The target is the bacterial HTH-type transcriptional regulator ImmR: MIIRSNLKEVRQDHDITQQEVAAILGVAQNTYSQYENGKIELTAPVLIQLADYYQVSIDYLLGHAGTGRTGNSNMTIMDTRMRELREDRDLSQAQVAKILNCDQSLYSKYERGQRELPLRFALLLADYYHVSLDYLMCRTTKKEIAL

The starting design is a 79-residue minibinder: MSYIRRMFLNFFRSIIPFIKQNLAEVITEEERRFMDEVERNADHIVATPSLRELERQRQGFLALLPELRARQKELRRRQ

Predicted structure:
């Protein structure tokens, strides 16, 4: 699945270099270039850090509508609503792992914050639970899909 | 070391050298001393700050970057 992003456009609008964005993310410049060009898959922590820096929604970074500030603290980098949303619907980790087509042990690691959630899984969960990426990642308290 | 603390360590080890290498002309002595202290703490596991303090420091650097860029732009405009 190819997931479009506006990372290059947003960076250029802020008039900063790939070197600076890489420094913000704590990665090598080449690694950030690969995120920007779509050669490696984005993850939730990367998107959270960029959204926090640019003060935009994650949906905006992905080319969706919505430019509003979410108002969440940077503690949301590792906090997600995966456990809350799962438990609210009386689902087991095994059931959600089947939705993602991944191992339960791997899903458990995502839920505990011991592995970076890939963007494709974040999108599947947001769609399944009918919430925005920003809500899933604790950047807003509004359950509606942000526009 | 936990994954979360490793992410903070990577951030500090990336952002501080970036500032020192690219924005040295506009950092204050106080800002430089603060960055040196953060680097020292990052290199010594024994003096590990709380996660809340690490996040506060990260936010401080994120807010500082646009300020430093503005200082640099103004300095170069006068040259």
């Amino acid at each position: 699945m190819i997931i479009r992003s506006n990372l290059k456009e947003v960076r250029q609008d802020h008039d900063i270099t790939q070197q600076e964005v890489a420094a913000i993310l704590g990665v090598a410049q080449n690694t950030y270039s690969q995120y920007e060009n779509g050669k490696i898959e984005l993850t939730a922590p990367v998107l959270i850090q960029l959204a926090d820096y640019y003060q935009v929604s994650i949906d905006y970074l992905l080319g969706h509508a919505g430019t509003g500030r979410t108002g969440n603290s940077n503690m949301t980098i590792m906090d997600t609503r995966m456990r809350e949303l799962r438990e609210d619907r009386d689902l087991s980790q095994a059931q959600v792992a089947k939705i993602l087509n991944c191992d339960q042990s791997l899903y458990s690691k995502y839920e505990r914050g011991q592995r970076e959630l890939p963007l494709r899984f974040a999108l599947l969960l947001a769609d399944y639970y009918h919430v925005s990426l920003d809500y899933l990642m604790c950047r807003t308290t509004k359950k509606e899909i942000a526009l | 070391m936990s994954y979360i603390r490793r992410m903070f360590l990577n951030f500090f080890r990336s952002i501080i050298p970036f500032i020192k290498q690219n924005l040295a002309e506009v950092i204050t002595e106080e800002e430089r001393r603060f960055m040196d202290e953060v680097e020292r703490n990052a290199d010594h596991i024994v003096a590990t700050p709380s996660l809340r303090e690490l996040e506060r420091q990260r936010q401080g650097f994120l807010a500082l970057l646009p300020e430093l860029r503005a200082r640099q732009k103004e300095l170069r405009r006068r040259q």

The binder meets the site with its first and third helices. Binder F11, I15, L62 and L65 gather around target I24, while binder Y3, I4 and M7 lie against a loop carrying target M78. Acidic target residues E20, D52 and E116 border these nonpolar patches. Every structure and binding outcome here is a prediction drawn from a modelled interface, not a measurement. Each variant is built from, and compared with, the best design so far, called the incumbent.

Does L65→K strengthen the binder's predicted hold on the target?

Result: No, predicted binding gets far weaker. Binder L65, on the third helix, rests against target I24, and with lysine there the binder cannot be placed reliably. A charged side chain probably suits this nonpolar contact poorly. The starting design remains the incumbent.

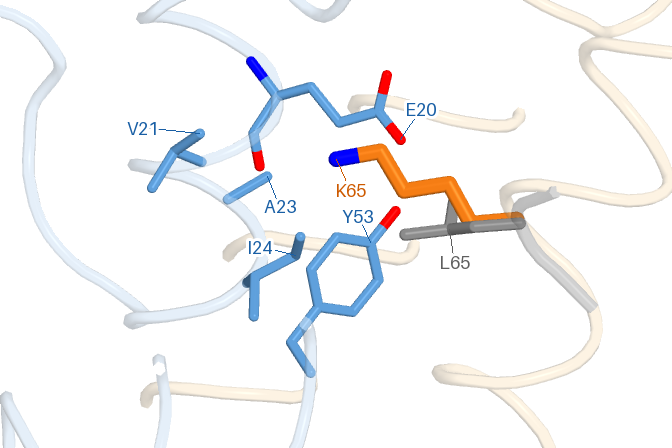
L65→K laid onto the earlier design's pose, with the old side chain gray, the new one orange, and target residues including E20, I24 and Y53 blue. Each close-up shows one of several predicted models, with close polar atoms joined by dashes; the description keeps to bonds found in a majority of the models.

Could Q59→T weaken the modelled interaction?

Result: Unlikely; it is expected to stay similar. Binder Q59 has no steady partner, and threonine only grazes target N74, so there seems little to gain or lose. The edit is not kept.

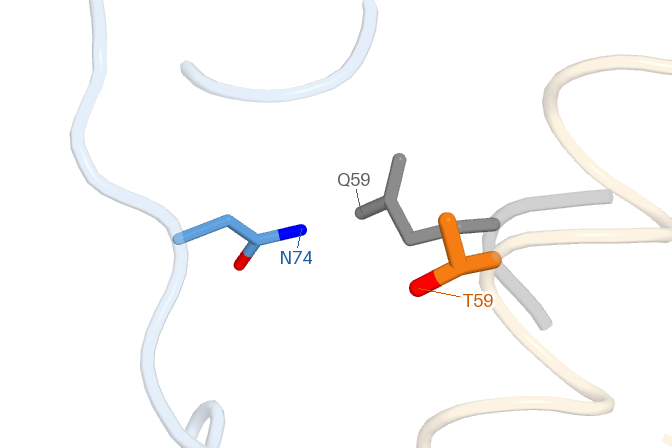
Q59→T beside target N74.

Does P49→M + Q59→N strengthen or weaken the predicted complex?

Result: It does neither to any clear degree. Binder position 49, in a loop, has no lasting target contact as proline or methionine, and N59 merely brushes target N74. Binder I15 slips off target I24 at no evident net cost. The incumbent stays.

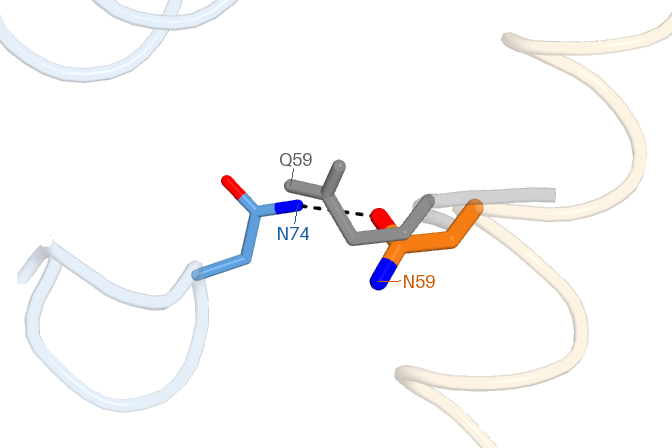
Q59→N beside target N74.

What happens to predicted affinity when Q59→T + L65→R is introduced?

Result: It falls sharply in the model. No trustworthy arrangement emerges, so new contacts cannot be read. Since Q59→T alone changes little, suspicion falls on the arginine, which, like lysine, puts a charge where leucine meets target I24. Neither edit is kept.

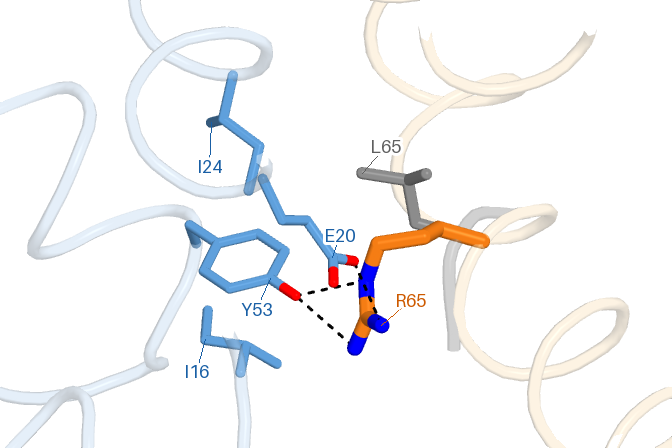
L65→R with target I16, E20, I24 and Y53.

Does S2→D + Q59→N strengthen how the binder is predicted to hold the target?

Result: Yes, it strengthens predicted binding. Neither position touches the target steadily, before or after. Elsewhere, binder Y3 gains contact with target P45 but loses its hydrogen bond to target E116, and binder M7 reaches target Q49. Aspartate near the start of a helix can stabilize it, but the contacts do not establish a cause. This variant becomes the incumbent.

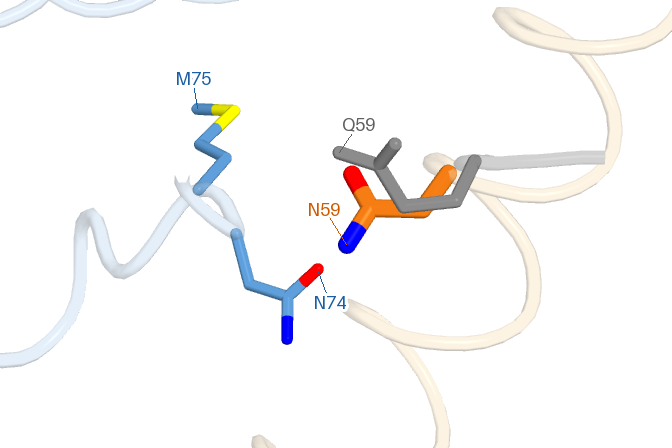
Q59→N with target N74 and M75.

Could I4→R + M7→R + R52→E weaken the modelled interaction?

Result: Unlikely; it is expected to strengthen it. On the first helix, binder I4 lies against target I77, M78 and G113, and binder M7 against target Q49 and I77. Both new arginines lean on target M78, with R4 forming a salt bridge to target D79 and R7 to target E116. Arginine plausibly fits because its long stem can cover a nonpolar surface while its tip reaches an acid.

Binder position 52 has no steady contact in either form. Binder Y3 gains hydrogen bonds to the backbone of target M78 and G113, and binder R58 pairs with target D52. No single edit can be credited, and all three pass into the new incumbent.

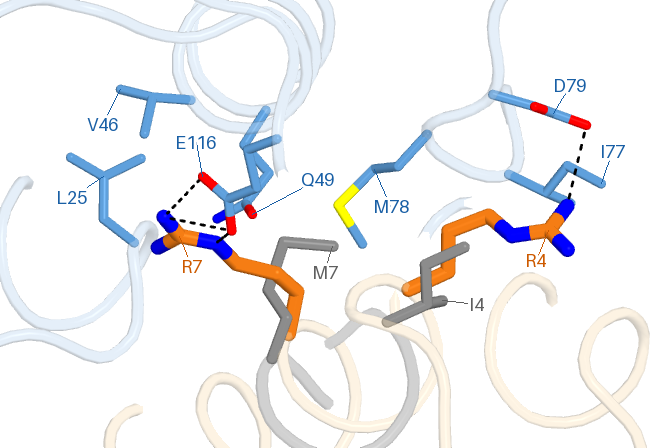
I4→R + M7→R with target residues including I77, M78, D79 and E116.

Does R7→Y + N10→E + F18→Q strengthen or weaken the predicted complex?

Result: It greatly weakens the modelled complex, whose arrangement becomes uncertain. Tyrosine cannot reproduce the salt bridge from binder R7 to target E116. Glutamate adds charge where binder N10 meets target G26, and glutamine removes the ring lying across target Q19, E20 and A23. Any of these could be responsible, and none is kept.

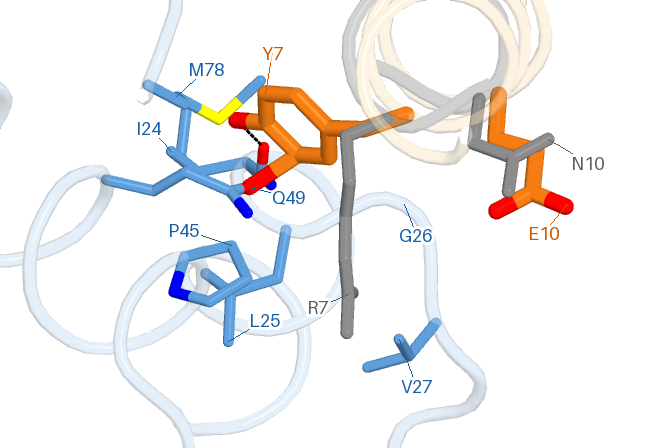
R7→Y + N10→E with target residues including G26, P45, Q49 and M78.

What happens to computed affinity when the binder takes Y3→D + S14→Y + L62→I?

Result: Computed affinity falls steeply. Binder Y3 nestles among target P45, G113, R115 and E116, whereas aspartate only skims target G113 and Q114. Binder Y14 spreads over target A23 and G26 through A28, but lacks serine's hydrogen bond to the A23 backbone. Binder I62 keeps leucine's partners, target I24 and Y53, while binder R58 loses its salt bridge. Losing Y3 is a plausible cause, though it is not isolated. The incumbent stands.

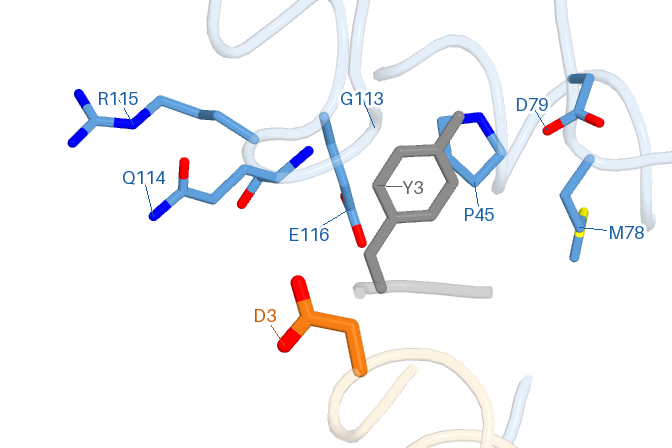
Y3→D with target residues including P45, M78, G113 and E116.

Does R4→I + E55→Q tighten the binder's predicted grip?

Result: No, predicted binding gets weaker. Isoleucine at binder position 4 still touches target M78 but cannot pair with target D79. Binder E55 lies along target M75, T76 and I77, while glutamine instead hydrogen-bonds to the M75 backbone. Binder Y3 also loses its bonds to the target backbone. The result fits a useful role for R4, although either edit may contribute. Both are dropped.

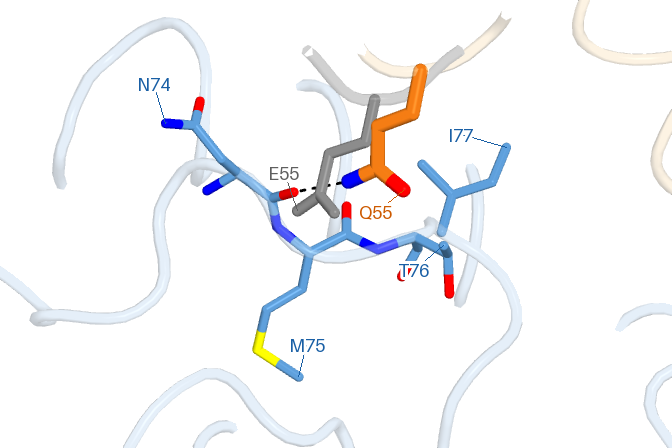
E55→Q with target N74, M75, T76 and I77.

Could M1→D weaken the modelled interaction?

Result: Yes, it is predicted to weaken it greatly. Neither residue at binder position 1 contacts the target steadily. Nearby, however, binder Y3 leaves target P45 and loses its hydrogen bonds to target M78 and G113, bonding to target E116 instead. The harm may therefore be indirect, through the seating of the binder's N-terminal end. The incumbent is unchanged.

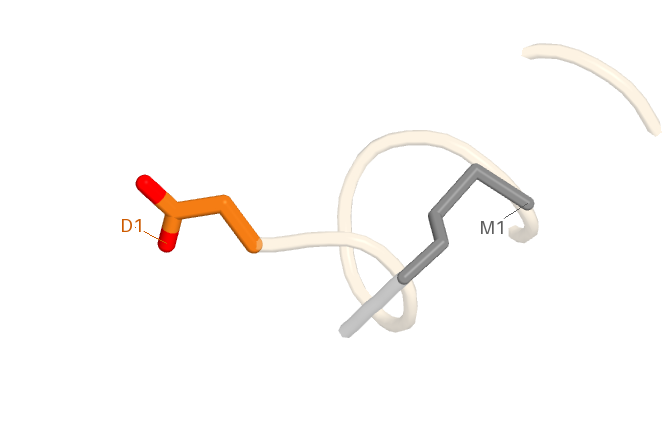
M1→D with the old binder laid onto the new pose and no target residue close enough to draw.

Does E55→S strengthen or weaken the predicted complex?

Result: It strengthens it in the model. Where binder E55, on the third helix, rests along target M75, T76 and I77, serine makes a hydrogen bond to the T76 backbone. A short, neutral hydroxyl side chain probably fits this loop better than a long acid. Binder Y3 gives up contact with target R115 but keeps its backbone bonds. S55 joins the incumbent.

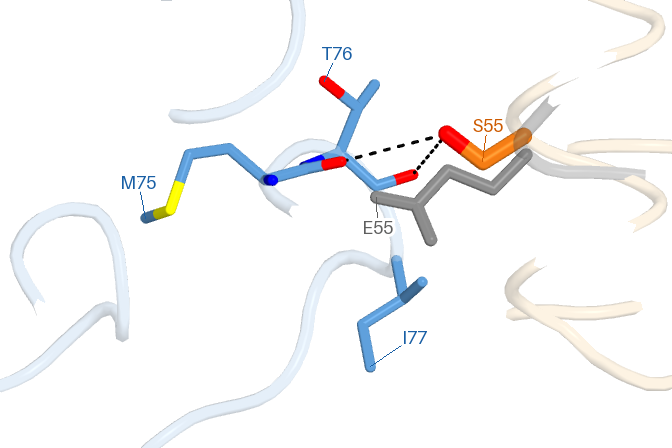
E55→S with target M75, T76 and I77.

What happens to predicted affinity with Y3→K + N10→Q?

Result: Predicted affinity drops a long way. Lysine only grazes target G113 through E116, without tyrosine's hydrogen bonds or its contact with target P45. Binder Q10 meets target G26 more faintly than asparagine does. Binder R4 and F8 also come off target M78, and R4 loses its salt bridge, suggesting that this whole end of the helix loosens. Neither edit is kept.

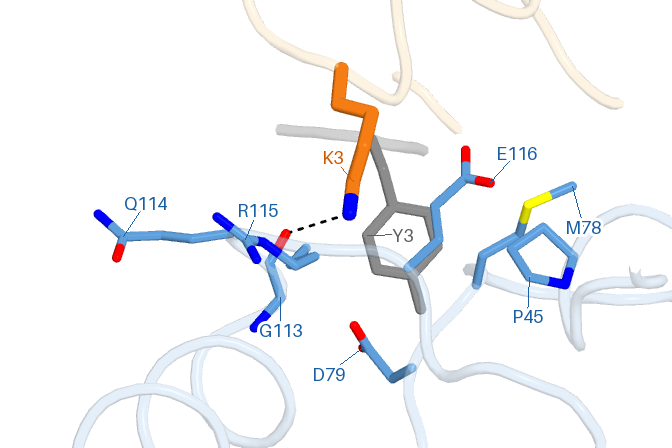
Y3→K with target residues including P45, M78, D79 and G113.

Does M1→D + K20→Q strengthen the binder's modelled hold?

Result: No, modelled binding gets much weaker. Neither position has a steady target partner before or after. Binder Y3 loses its backbone bond with target G113, and binder N10 and E52 part from target G26 and I77, respectively. New contacts from binder R7 and R69 apparently do not compensate. The earlier result for M1→D makes it the likelier cause, and the incumbent stays.

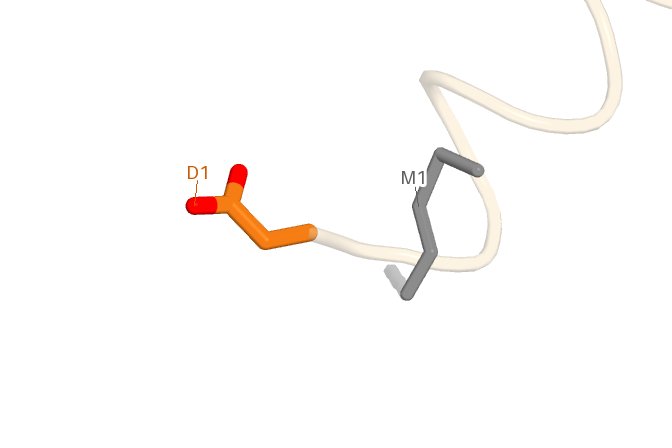
M1→D, shown with the old binder laid onto the new pose and no target residue within drawing range.

Could M1→D alone weaken the predicted interaction now that the incumbent carries S55?

Result: Yes, a large weakening is predicted. Methionine has no steady contact, and aspartate just brushes target Q114. Binder Y3 again loses its hold on target P45, M78 and G113. Thus K20→Q is not needed for the damage, and S55 does not prevent it. M1 is retained.

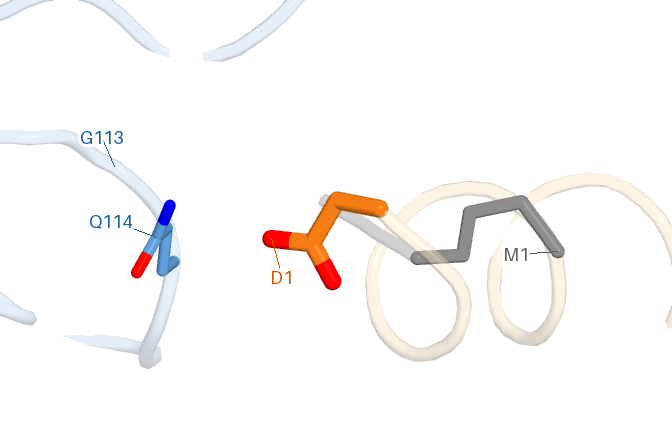
M1→D with target G113 and Q114.

Does M1→D + F18→H + G60→A strengthen or weaken the computed complex?

Result: It weakens it severely in the model, leaving no dependable placement. Histidine replaces the ring covering target Q19, E20 and A23 with a smaller, more polar one, while binder M1 and G60 have no steady contacts to lose. Because M1→D is harmful by itself, the other edits cannot be judged. All are discarded.

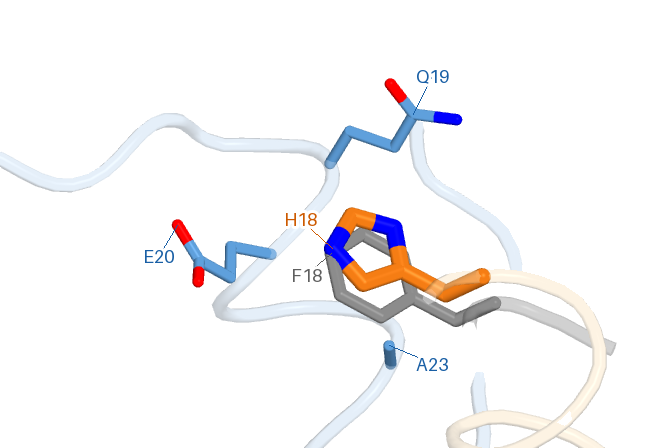
F18→H with target Q19, E20 and A23.

What happens to expected affinity when R7→M + F8→H is introduced?

Result: Expected affinity falls heavily. Methionine touches target P45 and M78 but forfeits arginine's salt bridge to target E116. Histidine scarcely reaches target M78, against which binder F8 sits, and binder Y3 loses its backbone bond with target G113. Lost charge pairing and lost nonpolar cover may both matter. The incumbent holds.

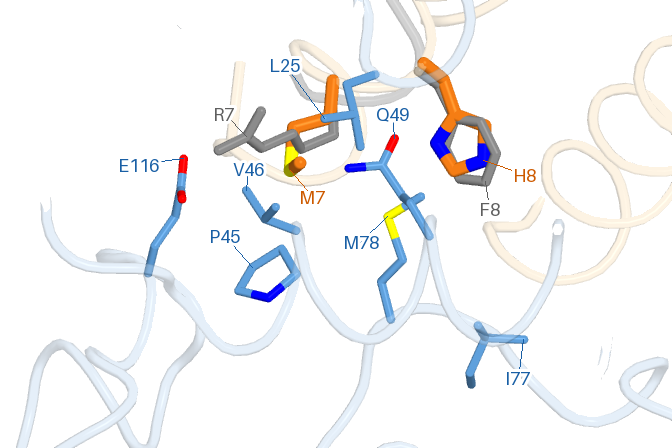
R7→M + F8→H with target residues including P45, I77, M78 and E116.

Does Y3→T + R58→S strengthen the binder's predicted hold?

Result: No, predicted binding gets far weaker. Threonine keeps the backbone bond with target G113 and lies against target Q114, R115 and E116, but lacks tyrosine's links to target P45 and M78. Binder S58 touches target M75 in place of arginine's hydrogen bond to the target T76 backbone, and binder S55 loses its bond there too. The G113 bond alone is apparently insufficient. Neither edit is kept.

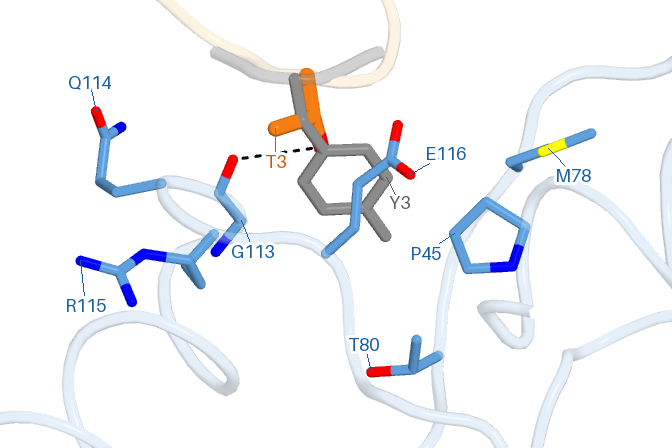
Y3→T with target residues including P45, M78, G113 and E116.

The best design carries S2→D + I4→R + M7→R + R52→E + E55→S + Q59→N. It is predicted to bind far better than the start, with a confidently modelled interface.

Its sequence is: MDYRRRRFLNFFRSIIPFIKQNLAEVITEEERRFMDEVERNADHIVATPSLEELSRQRNGFLALLPELRARQKELRRRQ

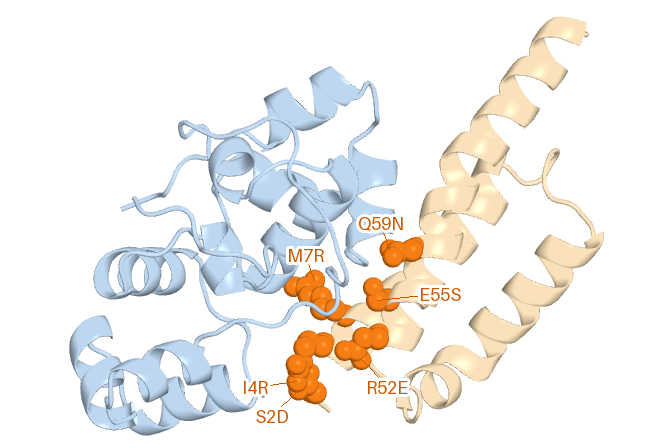
The whole final complex, with the target pale blue, the binder pale orange, and side chains that differ from the start as orange spheres.

So what does this target want from a binder? Around target M78, the predictions favor tyrosine at binder position 3, reaching target P45 and bonding to the backbone of target M78 and G113. They favor arginines at binder positions 4 and 7, paired with target D79 and E116, and a nonpolar ring at position 8, though these preferences all come from combined edits. At the target T76 backbone they favor hydrogen bonding from a small serine at binder position 55, accompanied by binder R58.

Around target A23 and I24, the favored design keeps nonpolar binder F11, I15, F18, L62 and L65, with binder S14 bonding to the target backbone and binder R69 pairing with target E20. The predictions argue against a positive charge at binder position 65, against giving up the tyrosine at position 3, and against aspartate at position 1, which appears to unsettle the interface while hardly touching it.